Target, the ATP-dependent Clp protease adaptor ClpS from an unclassified Bradyrhizobium (possibly a single domain of it): MLEVLVFNDDVTPMDFVVNVLERVFGKSRDEAIKIMLEAHHDGQASCGVYAETHARDLASRAKVCAEQAGHPLKFSVAKATPSG

Starting binder, an antibody Fv: VH: DVQLQESGPSLVKPSQTLSLTCSVTGDSVTSGSWSWIRKFPGNRLEYMGYVFRDGFTVYNPSLKSRISITRDTSKNQYYLDLNSVTTEDTATYYCANDDLDYWGQGTLVTVSA VL: DIVLTQSPATLSVTPGNSVSLSCRASQSVYDELHWYQQKSHESPRLLIKYIDELESGIPSRFRGRGRGTRFRLSINSVETEDFGMYFCQQDSLVPYTFGGGTKLEIK

In silico complex, binder last:
């Protein structure tokens, strides 16, 4: 299982972040807003935990969306680690 | 096991379109995501782009005006088209899956008048 | 674009000795750093994914470590089959990029 993270930046419009979370990750609007605000406050937020191939595909699509829109919004895939 | 094999011309003239085929066996072209990578003389690797399992494409911005990656699900193949080539496009071209853990054998394409 | 700088460009080693290869990123790639081996007349082969996760079928003498912008690939007790090119690769930021490679050759 891999986690997809989204990172805060001070340039990307908040509504763009919400739209990517809705379109690519299938989040409800309320969930997407919550994740966007968490990234804003904490510097990063989880978009979810997925099977490896699915996580990589979602992250890749999100990275392309940001690049095509000309925004510095970053996503990454990381090994899911137990809290602890 | 997934296997990939490139096919296409070994020589292309400048200004023409380089067209390559990747044949996929051991998996469906629609159940995975598939990449094109090239290796220039001097061992420099360049990630060119990929096609997502639903047909969505991702291209290296440096190639975006010239590159097209497509699929034919009935033949279980995906394709690279690179327009308006120059001698600087001479390279060994590889197809690979998205994770880059399965690669084709590579095909050398020379662009020369 | 994220530039991956590999050093040294060439590393000569006697089989049985251990080596360490360096990859430095121009900005953080988080955990999205992977290592490939390419032998003469062969395609690249994935060795290590996500910094330190050994790909299935790869011998345990290969080991990755690092974080952020600085990464290393170690080979304990190099075998004759290990000679060839080694590349790091990032998929943190589009466009995805490869390092320039390190050639591991017999001393």
């Amino acid at each position: 299982m891999l986690e997809v993270l989204v990172f805060n930046d001070d340039v990307t419009p908040m509504d763009f972040v919400v739209n990517v979370l809705e379109r690519v990750f299938g989040k409800s609007r309320d969930e997407a807003i919550k994740i966007m605000l968490e990234a804003h406050h904490d510097g990063q937020a989880s978009c979810g935990v997925y099977a490896e191939t699915h996580a990589r595909d979602l992250a890749s699509r999100a990275k392309v969306c940001a690049e095509q829109a000309g925004h510095p919004l970053k996503f990454s895939v990381a090994k899911a680690t137990p809290s602890g | 096991d997934v296997q990939l094999q490139e096919s296409g011309p070994s020589l292309v003239k400048p200004s023409q379109t380089l067209s390559l085929t990747c044949s996929v066996t051991g998996d469906s072209v629609t159940s995975g995501s598939w990449s094109w990578i090239r290796k220039f003389p001097g061992n420099r690797l360049e990630y060119m782009g990929y096609v997502f399992r639903d047909g969505f494409t991702v291209y290296n911005p440096s190639l975006k005006s010239r590159i097209s990656i497509t699929r034919d699900t009935s033949k279980n193949q995906y394709y690279l088209d690179l327009n308006s080539v120059t001698t600087e496009d001479t390279a060994t071209y590889y197809c690979a899956n998205d994770d880059l853990d399965y690669w084709g054998q590579g095909t050398l394409v020379t662009v020369s008048a | 674009d994220i530039v991956l700088t590999q050093s040294p460009a060439t590393l000569s080693v006697t089989p049985g000795n251990s080596v360490s290869l360096s990859c430095r990123a121009s900005q953080s790639v988080y955990d999205e750093l992977h290592w490939y081996q390419q032998k003469s007349h062969e395609s690249p082969r994935l060795l290590i994914k996500y910094i330190d996760e050994l790909e299935s079928g790869i011998p345990s003498r290969f080991r990755g470590r690092g974080r952020g912008t600085r990464f290393r690939l170690s080979i304990n007790s190099v075998e004759t089959e290990d000679f060839g090119m080694y590349f790091c690769q990032q998929d943190s930021l589009v466009p995805y990029t490869f390092g320039g490679g390190t050639k591991l050759e017999i001393k």

The site on ClpS combined a helical face with neighbouring strands. The helical part ran from E52 to Q68, mixing acidic residues (E52, D57, E67) and basic ones (R56, R61, K63) around T53, S60 and V64. The strands contributed L2, F7 and the stretch from K74 to K79. Residues are numbered sequentially along each chain, not by an antibody convention.

All structures, and all judgements of whether a replacement helped binding, were computed rather than measured. The starting Fv, which served as the first running best, could not be placed on the target with confidence.

## Step 1: light-chain V94G

Light-chain V94G, in CDR-L3, was expected to weaken the complex. Neither version had a reliable pose, so contacts could not explain the loss. Glycine removes a hydrophobic side chain and frees the backbone, and either could have mattered. The valine stayed.

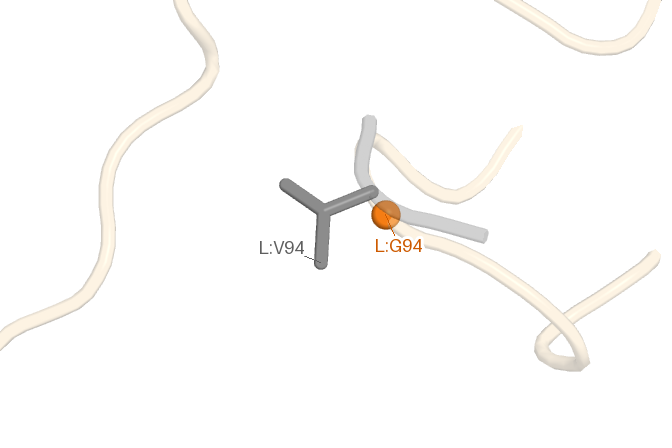
Light-chain V94G with the old binder laid onto the new pose, the old side chain gray and the new orange; target residues, blue in the close-ups, are too distant to be drawn here. Each close-up shows one of several predicted models, with close polar atoms joined by dashes; only those that persist from model to model count as bonds in the text.

## Step 2: light-chain E32D + S92A

Light-chain E32D + S92A, in CDR-L1 and CDR-L3, was predicted to disfavor binding. The first shortened an acidic side chain and the second removed a hydroxyl. With the pose still uncertain, the loss could not be traced to a contact or to either replacement alone. Both were dropped.

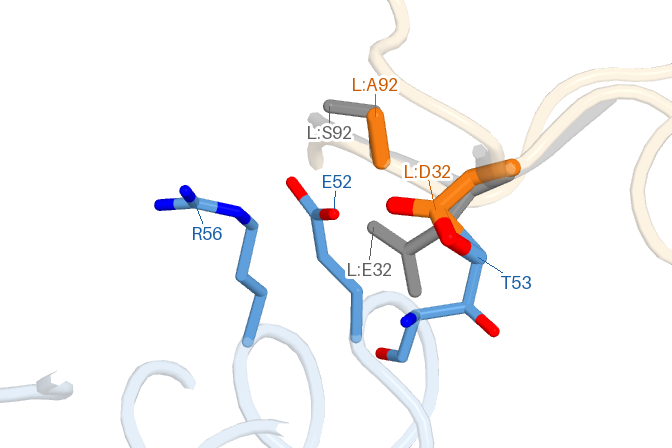
Light-chain E32D + S92A, with the old binder laid onto the new pose and target E52, T53 and R56 drawn.

## Step 3: heavy-chain S33I

Compared with the running best, heavy-chain S33I produced looser predicted binding. It put a branched hydrophobic group in place of a small polar one in CDR-H1. There was again no trustworthy pose to show why that hurt, and the starting sequence remained the running best.

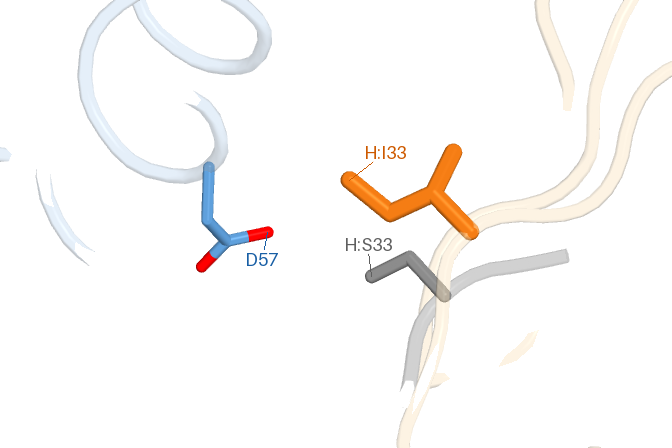
Heavy-chain S33I, shown with target D57.

## Step 4: heavy-chain R53H

The heavy-chain R53H variant was predicted to bind more avidly than the running best. The Fv now had an interpretable pose, in which the CDR-H2 histidine only grazed target D57. So light a contact hardly explained the gain. Removing a long, positive side chain may have eased the approach to a helix carrying arginines of its own. R53H was carried forward.

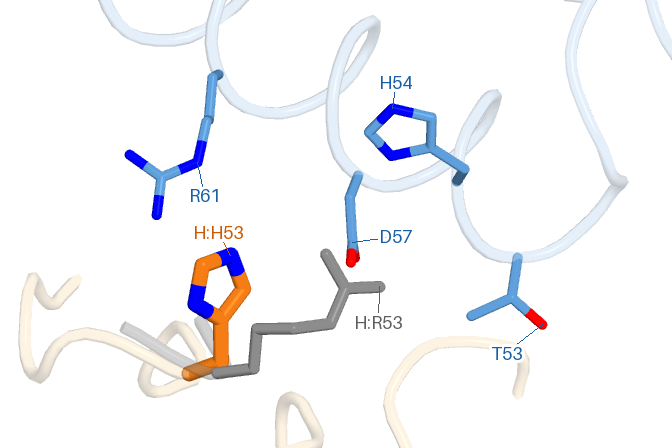
Heavy-chain R53H, shown with target T53, H54, D57 and R61.

## Step 5: light-chain K49S + Y50P

For light-chain K49S + Y50P, the computed verdict was a large loss. Framework K49 had formed a salt bridge with target E52. Beside it in CDR-L2, Y50 had rested against target L2 and V77 while hydrogen bonding to R56. After the replacements, the pose was no longer dependable.

Serine cannot supply the charge, and proline lacks both ring face and hydroxyl and also constrains the backbone. Either could have done the damage, and neither was kept.

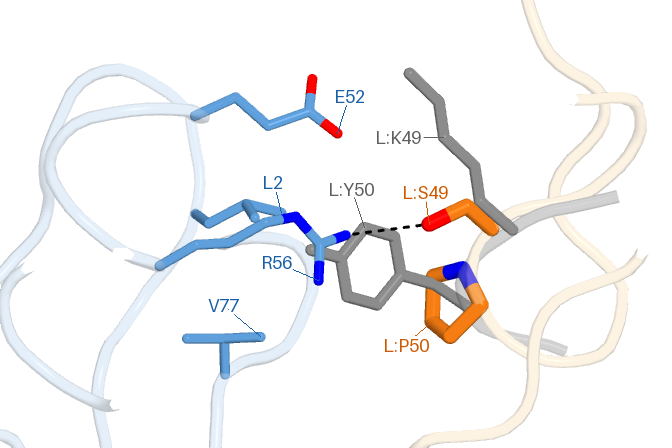
Light-chain K49S + Y50P, shown with target L2, E52, R56 and V77.

## Step 6: heavy-chain Y50R

Heavy-chain Y50R was expected to weaken the complex. This CDR-H2 tyrosine had only brushed target S60 and V64, yet with arginine there the Fv could not be confidently placed. A flexible cation was perhaps a poor substitute for a ring facing these uncharged residues, with target R61 and K63 nearby. The tyrosine was retained.

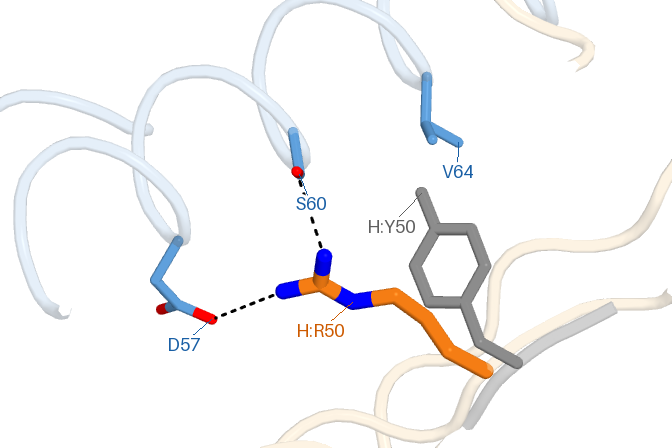
Heavy-chain Y50R, shown with target D57, S60 and V64.

## Step 7: light-chain D31E

Light-chain D31E, in CDR-L1, was predicted to favor binding. The aspartate had lain against target A78. Glutamate kept that contact and added a hydrogen bond to the backbone of K79, presumably because the extra methylene gave it the reach. Next door, light-chain E32 exchanged a hydrogen bond to the target V77 backbone for one to S76. D31E joined the running best.

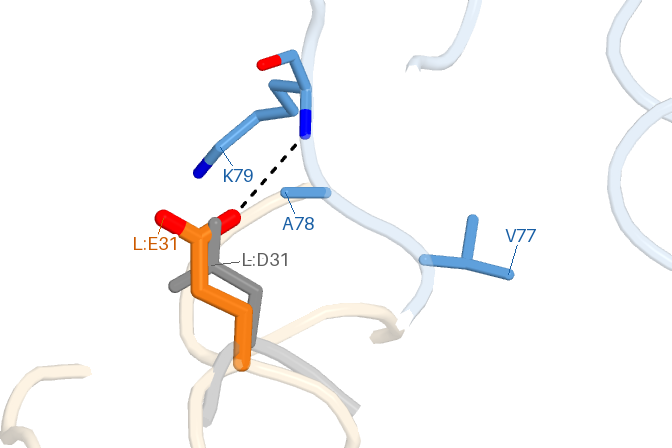
Light-chain D31E, shown with target V77, A78 and K79.

## Step 8: light-chain V94K

Set against the running best, light-chain V94K gave much looser predicted binding. The valine had sat against target E67, and with lysine the pose became unreliable. A salt bridge to E67 might have seemed likely, but target K63 and V64 were also close, offering a like charge and a nonpolar surface. Together with the glycine result, this suggested that the position preferred a hydrophobic side chain. The replacement was discarded.

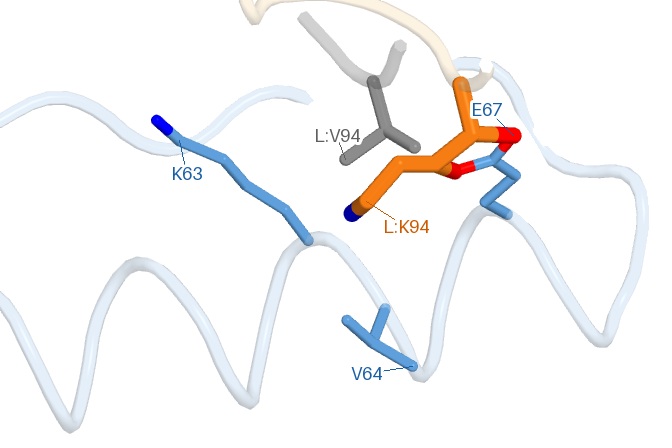
Light-chain V94K, shown with target K63, V64 and E67.

## Step 9: heavy-chain F52S + light-chain V94L

The variant with heavy-chain F52S + light-chain V94L was expected to bind more avidly than the running best. In CDR-H2, the phenylalanine had covered target S60, R61 and V64, whereas serine hydrogen bonded to R61. In CDR-L3, leucine lay against target K63 and V64 instead of E67, a reasonable match for a lysine's aliphatic stem and a valine.

Elsewhere, heavy-chain D98 gained a salt bridge with target R56, while light-chain Y50 lost its hydrogen bond to R56 and picked up contact with K79. Both replacements were carried forward, though their contributions could not be separated.

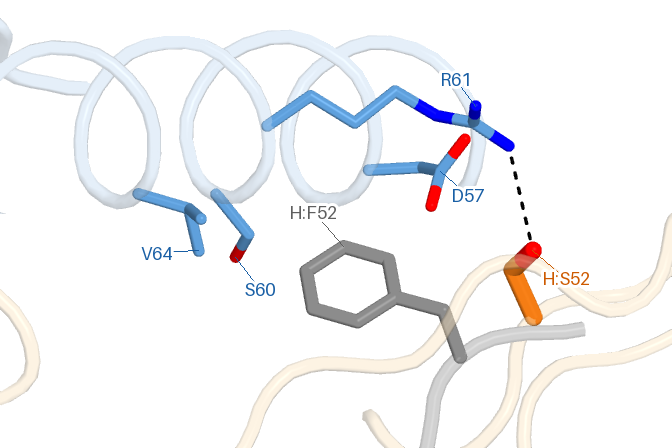
Heavy-chain F52S, shown with target D57, S60, R61 and V64.

## Step 10: heavy-chain L100G

For heavy-chain L100G, the computed verdict was a large gain. Neither leucine nor glycine at this CDR-H3 position touched the target consistently, so the effect appeared indirect. Heavy-chain Y50 gained a hydrogen bond to the backbone of target D57, heavy-chain V58 came against S60, and heavy-chain D99 against T53.

Less bulk or a more permissive backbone may have let the heavy chain settle closer along the helix. L100G entered the running best.

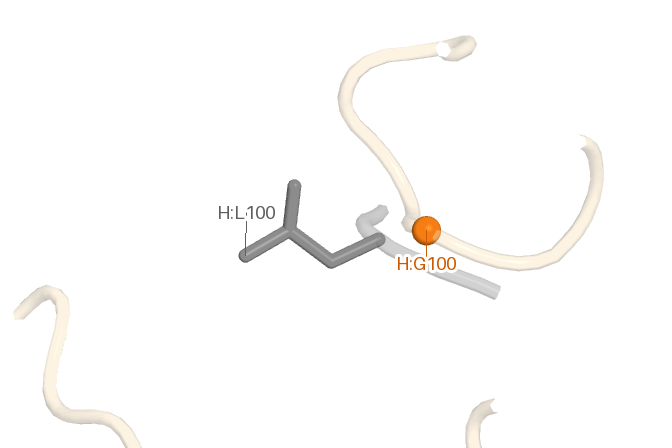
Heavy-chain L100G, with no target residue near enough to be drawn.

## Step 11: heavy-chain F56I

Heavy-chain F56I was expected to weaken the complex greatly. The CDR-H2 phenylalanine had lain against target R61, but isoleucine met V64 and Q68 instead, and the pose shifted. Heavy-chain Y50 lost its hydrogen bonds to target D57 and its contact with S60. It now engaged target E67, as did heavy-chain V58 and light-chain Y96.

An aromatic face suits an arginine in a way a branched aliphatic group does not, so the ring may have held the Fv in register along the helix. F56 stayed.

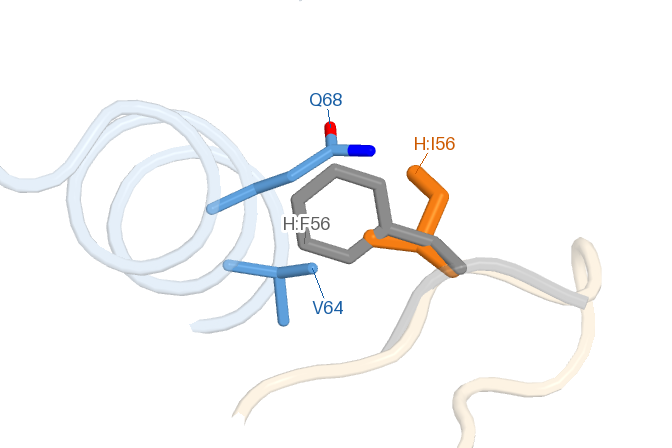
Heavy-chain F56I, with the old binder laid onto the new pose and target V64 and Q68 drawn.

## Step 12: heavy-chain D98Y

Heavy-chain D98Y, in CDR-H3, was predicted to disfavor binding. Tyrosine preserved the hydrogen bond from its own backbone to target R56, added one to the R56 backbone, and lay against R56 and D57. It could not, however, form the aspartate's salt bridge with R56.

Heavy-chain Y50 also traded the target D57 backbone for S60, and heavy-chain V58 lost touch with S60. The added surface apparently did not repay the lost charge pair and these rearrangements, and D98 was kept.

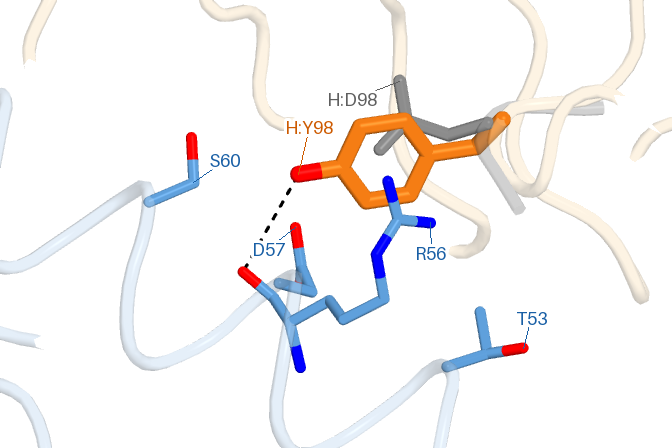
Heavy-chain D98Y, shown with target T53, R56, D57 and S60.

## Step 13: heavy-chain S52N

Relative to the running best, heavy-chain S52N produced far looser predicted binding. Serine had hydrogen bonded to target R61, while asparagine bonded to D57. Heavy-chain Y50 lost its own hydrogen bonds to D57 and turned to S60, which heavy-chain V58 no longer contacted.

The larger amide seemed to take the tyrosine's partner while abandoning R61. Polarity alone was evidently not enough here, and the serine remained.

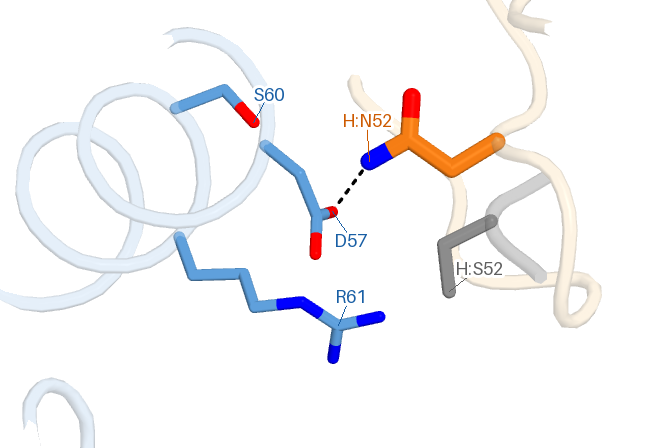
Heavy-chain S52N, shown with target D57, S60 and R61.

## Step 14: light-chain S92N

The light-chain S92N variant was predicted to bind about as well as the running best. This CDR-L3 serine had hydrogen bonded to target K74 through both side chain and backbone. Asparagine bonded to S76 instead, with its backbone bonding to K63. Light-chain E32 lost its bond to target S76, and light-chain Y30 exchanged contact with target K74 for L5. The trades appeared to cancel, and S92N was not adopted.

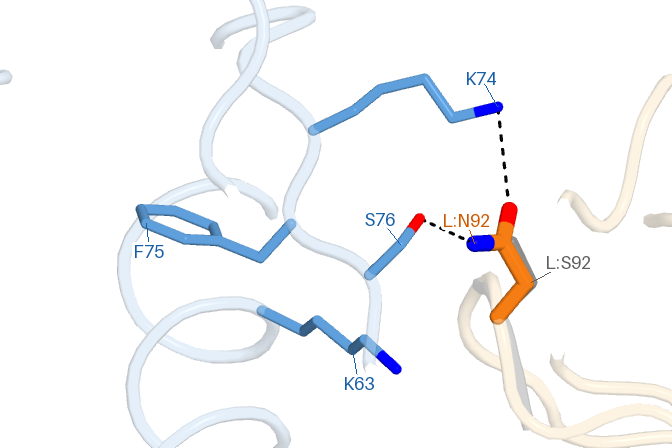
Light-chain S92N, shown with target K63, K74, F75 and S76.

## Step 15: heavy-chain D99E + light-chain Y50F

For heavy-chain D99E + light-chain Y50F, the computed verdict was a loss. Heavy-chain D99 had formed a salt bridge with target R56 and a hydrogen bond with T53, despite lying close to the like-charged E52. Glutamate kept the T53 bond and no longer crowded E52, but touched R56 without the salt bridge.

Light-chain F50 preserved the contacts with target L2, V77 and K79, but could not make the hydrogen bond to R56 that the tyrosine had by then regained. Heavy-chain Y50 also lost its bond to the D57 backbone. Both replacements thus removed a polar link to R56, a plausible cause that could not be assigned to either alone. Neither was kept.

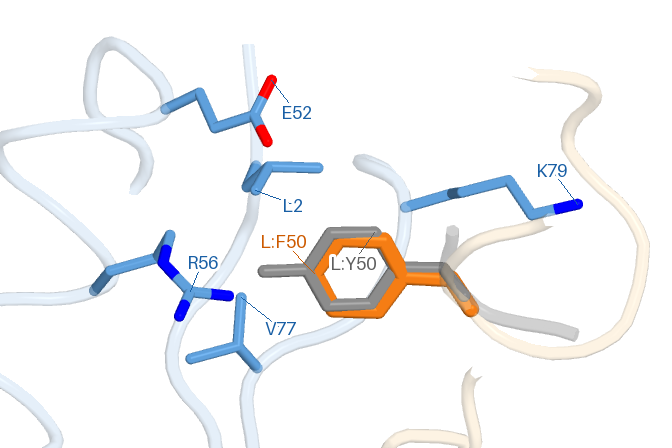
Light-chain Y50F, shown with target L2, E52, R56, V77 and K79.

## The overall best design

The overall best was the design from step 10, carrying heavy-chain F52S + R53H + L100G and light-chain D31E + V94L. It had a confidently modelled interface and was predicted to bind far better than the start.

Final sequence: VH: DVQLQESGPSLVKPSQTLSLTCSVTGDSVTSGSWSWIRKFPGNRLEYMGYVSHDGFTVYNPSLKSRISITRDTSKNQYYLDLNSVTTEDTATYYCANDDGDYWGQGTLVTVSA VL: DIVLTQSPATLSVTPGNSVSLSCRASQSVYEELHWYQQKSHESPRLLIKYIDELESGIPSRFRGRGRGTRFRLSINSVETEDFGMYFCQQDSLLPYTFGGGTKLEIK

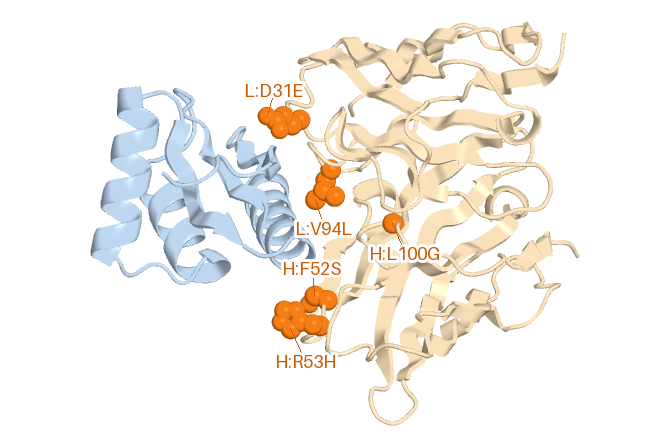
The whole final complex, with the target pale blue, the binder pale orange and the side chains that differ from the start as orange spheres.

## What this target wants from a binder

The predictions favored acidic side chains around target R56, which formed salt bridges with heavy-chain D98 and D99 and light-chain D91. At target R61, they favored an aromatic ring at heavy-chain 56 and a small hydroxyl at heavy-chain 52, alongside an untested salt bridge from heavy-chain D54. Between these arginines, heavy-chain Y50 hydrogen bonded to target D57. Its bond to that backbone arrived with a large predicted gain, and every later variant that lost it fared worse.

On the light chain, the models supported a hydrophobic residue at 94 against target K63 and V64, and glutamate at 31 beside A78 and K79. Light-chain K49 paired with target E52, Y50 covered L2, V77 and K79, and E32 linked K63 to S76 and V77, although these were only varied in pairs. Light-chain 92 accepted serine or asparagine. With little or no direct contact, heavy-chain 100 did better as glycine than leucine, and heavy-chain 53 as histidine than arginine.

The predictions argued against positive charge at heavy-chain 50 or light-chain 94, glycine at light-chain 94, isoleucine at heavy-chain 33 or 56, asparagine at heavy-chain 52, and giving up a salt bridge to target R56. New contacts did not compensate when they drew the heavy chain out of its arrangement around target D57 and R61.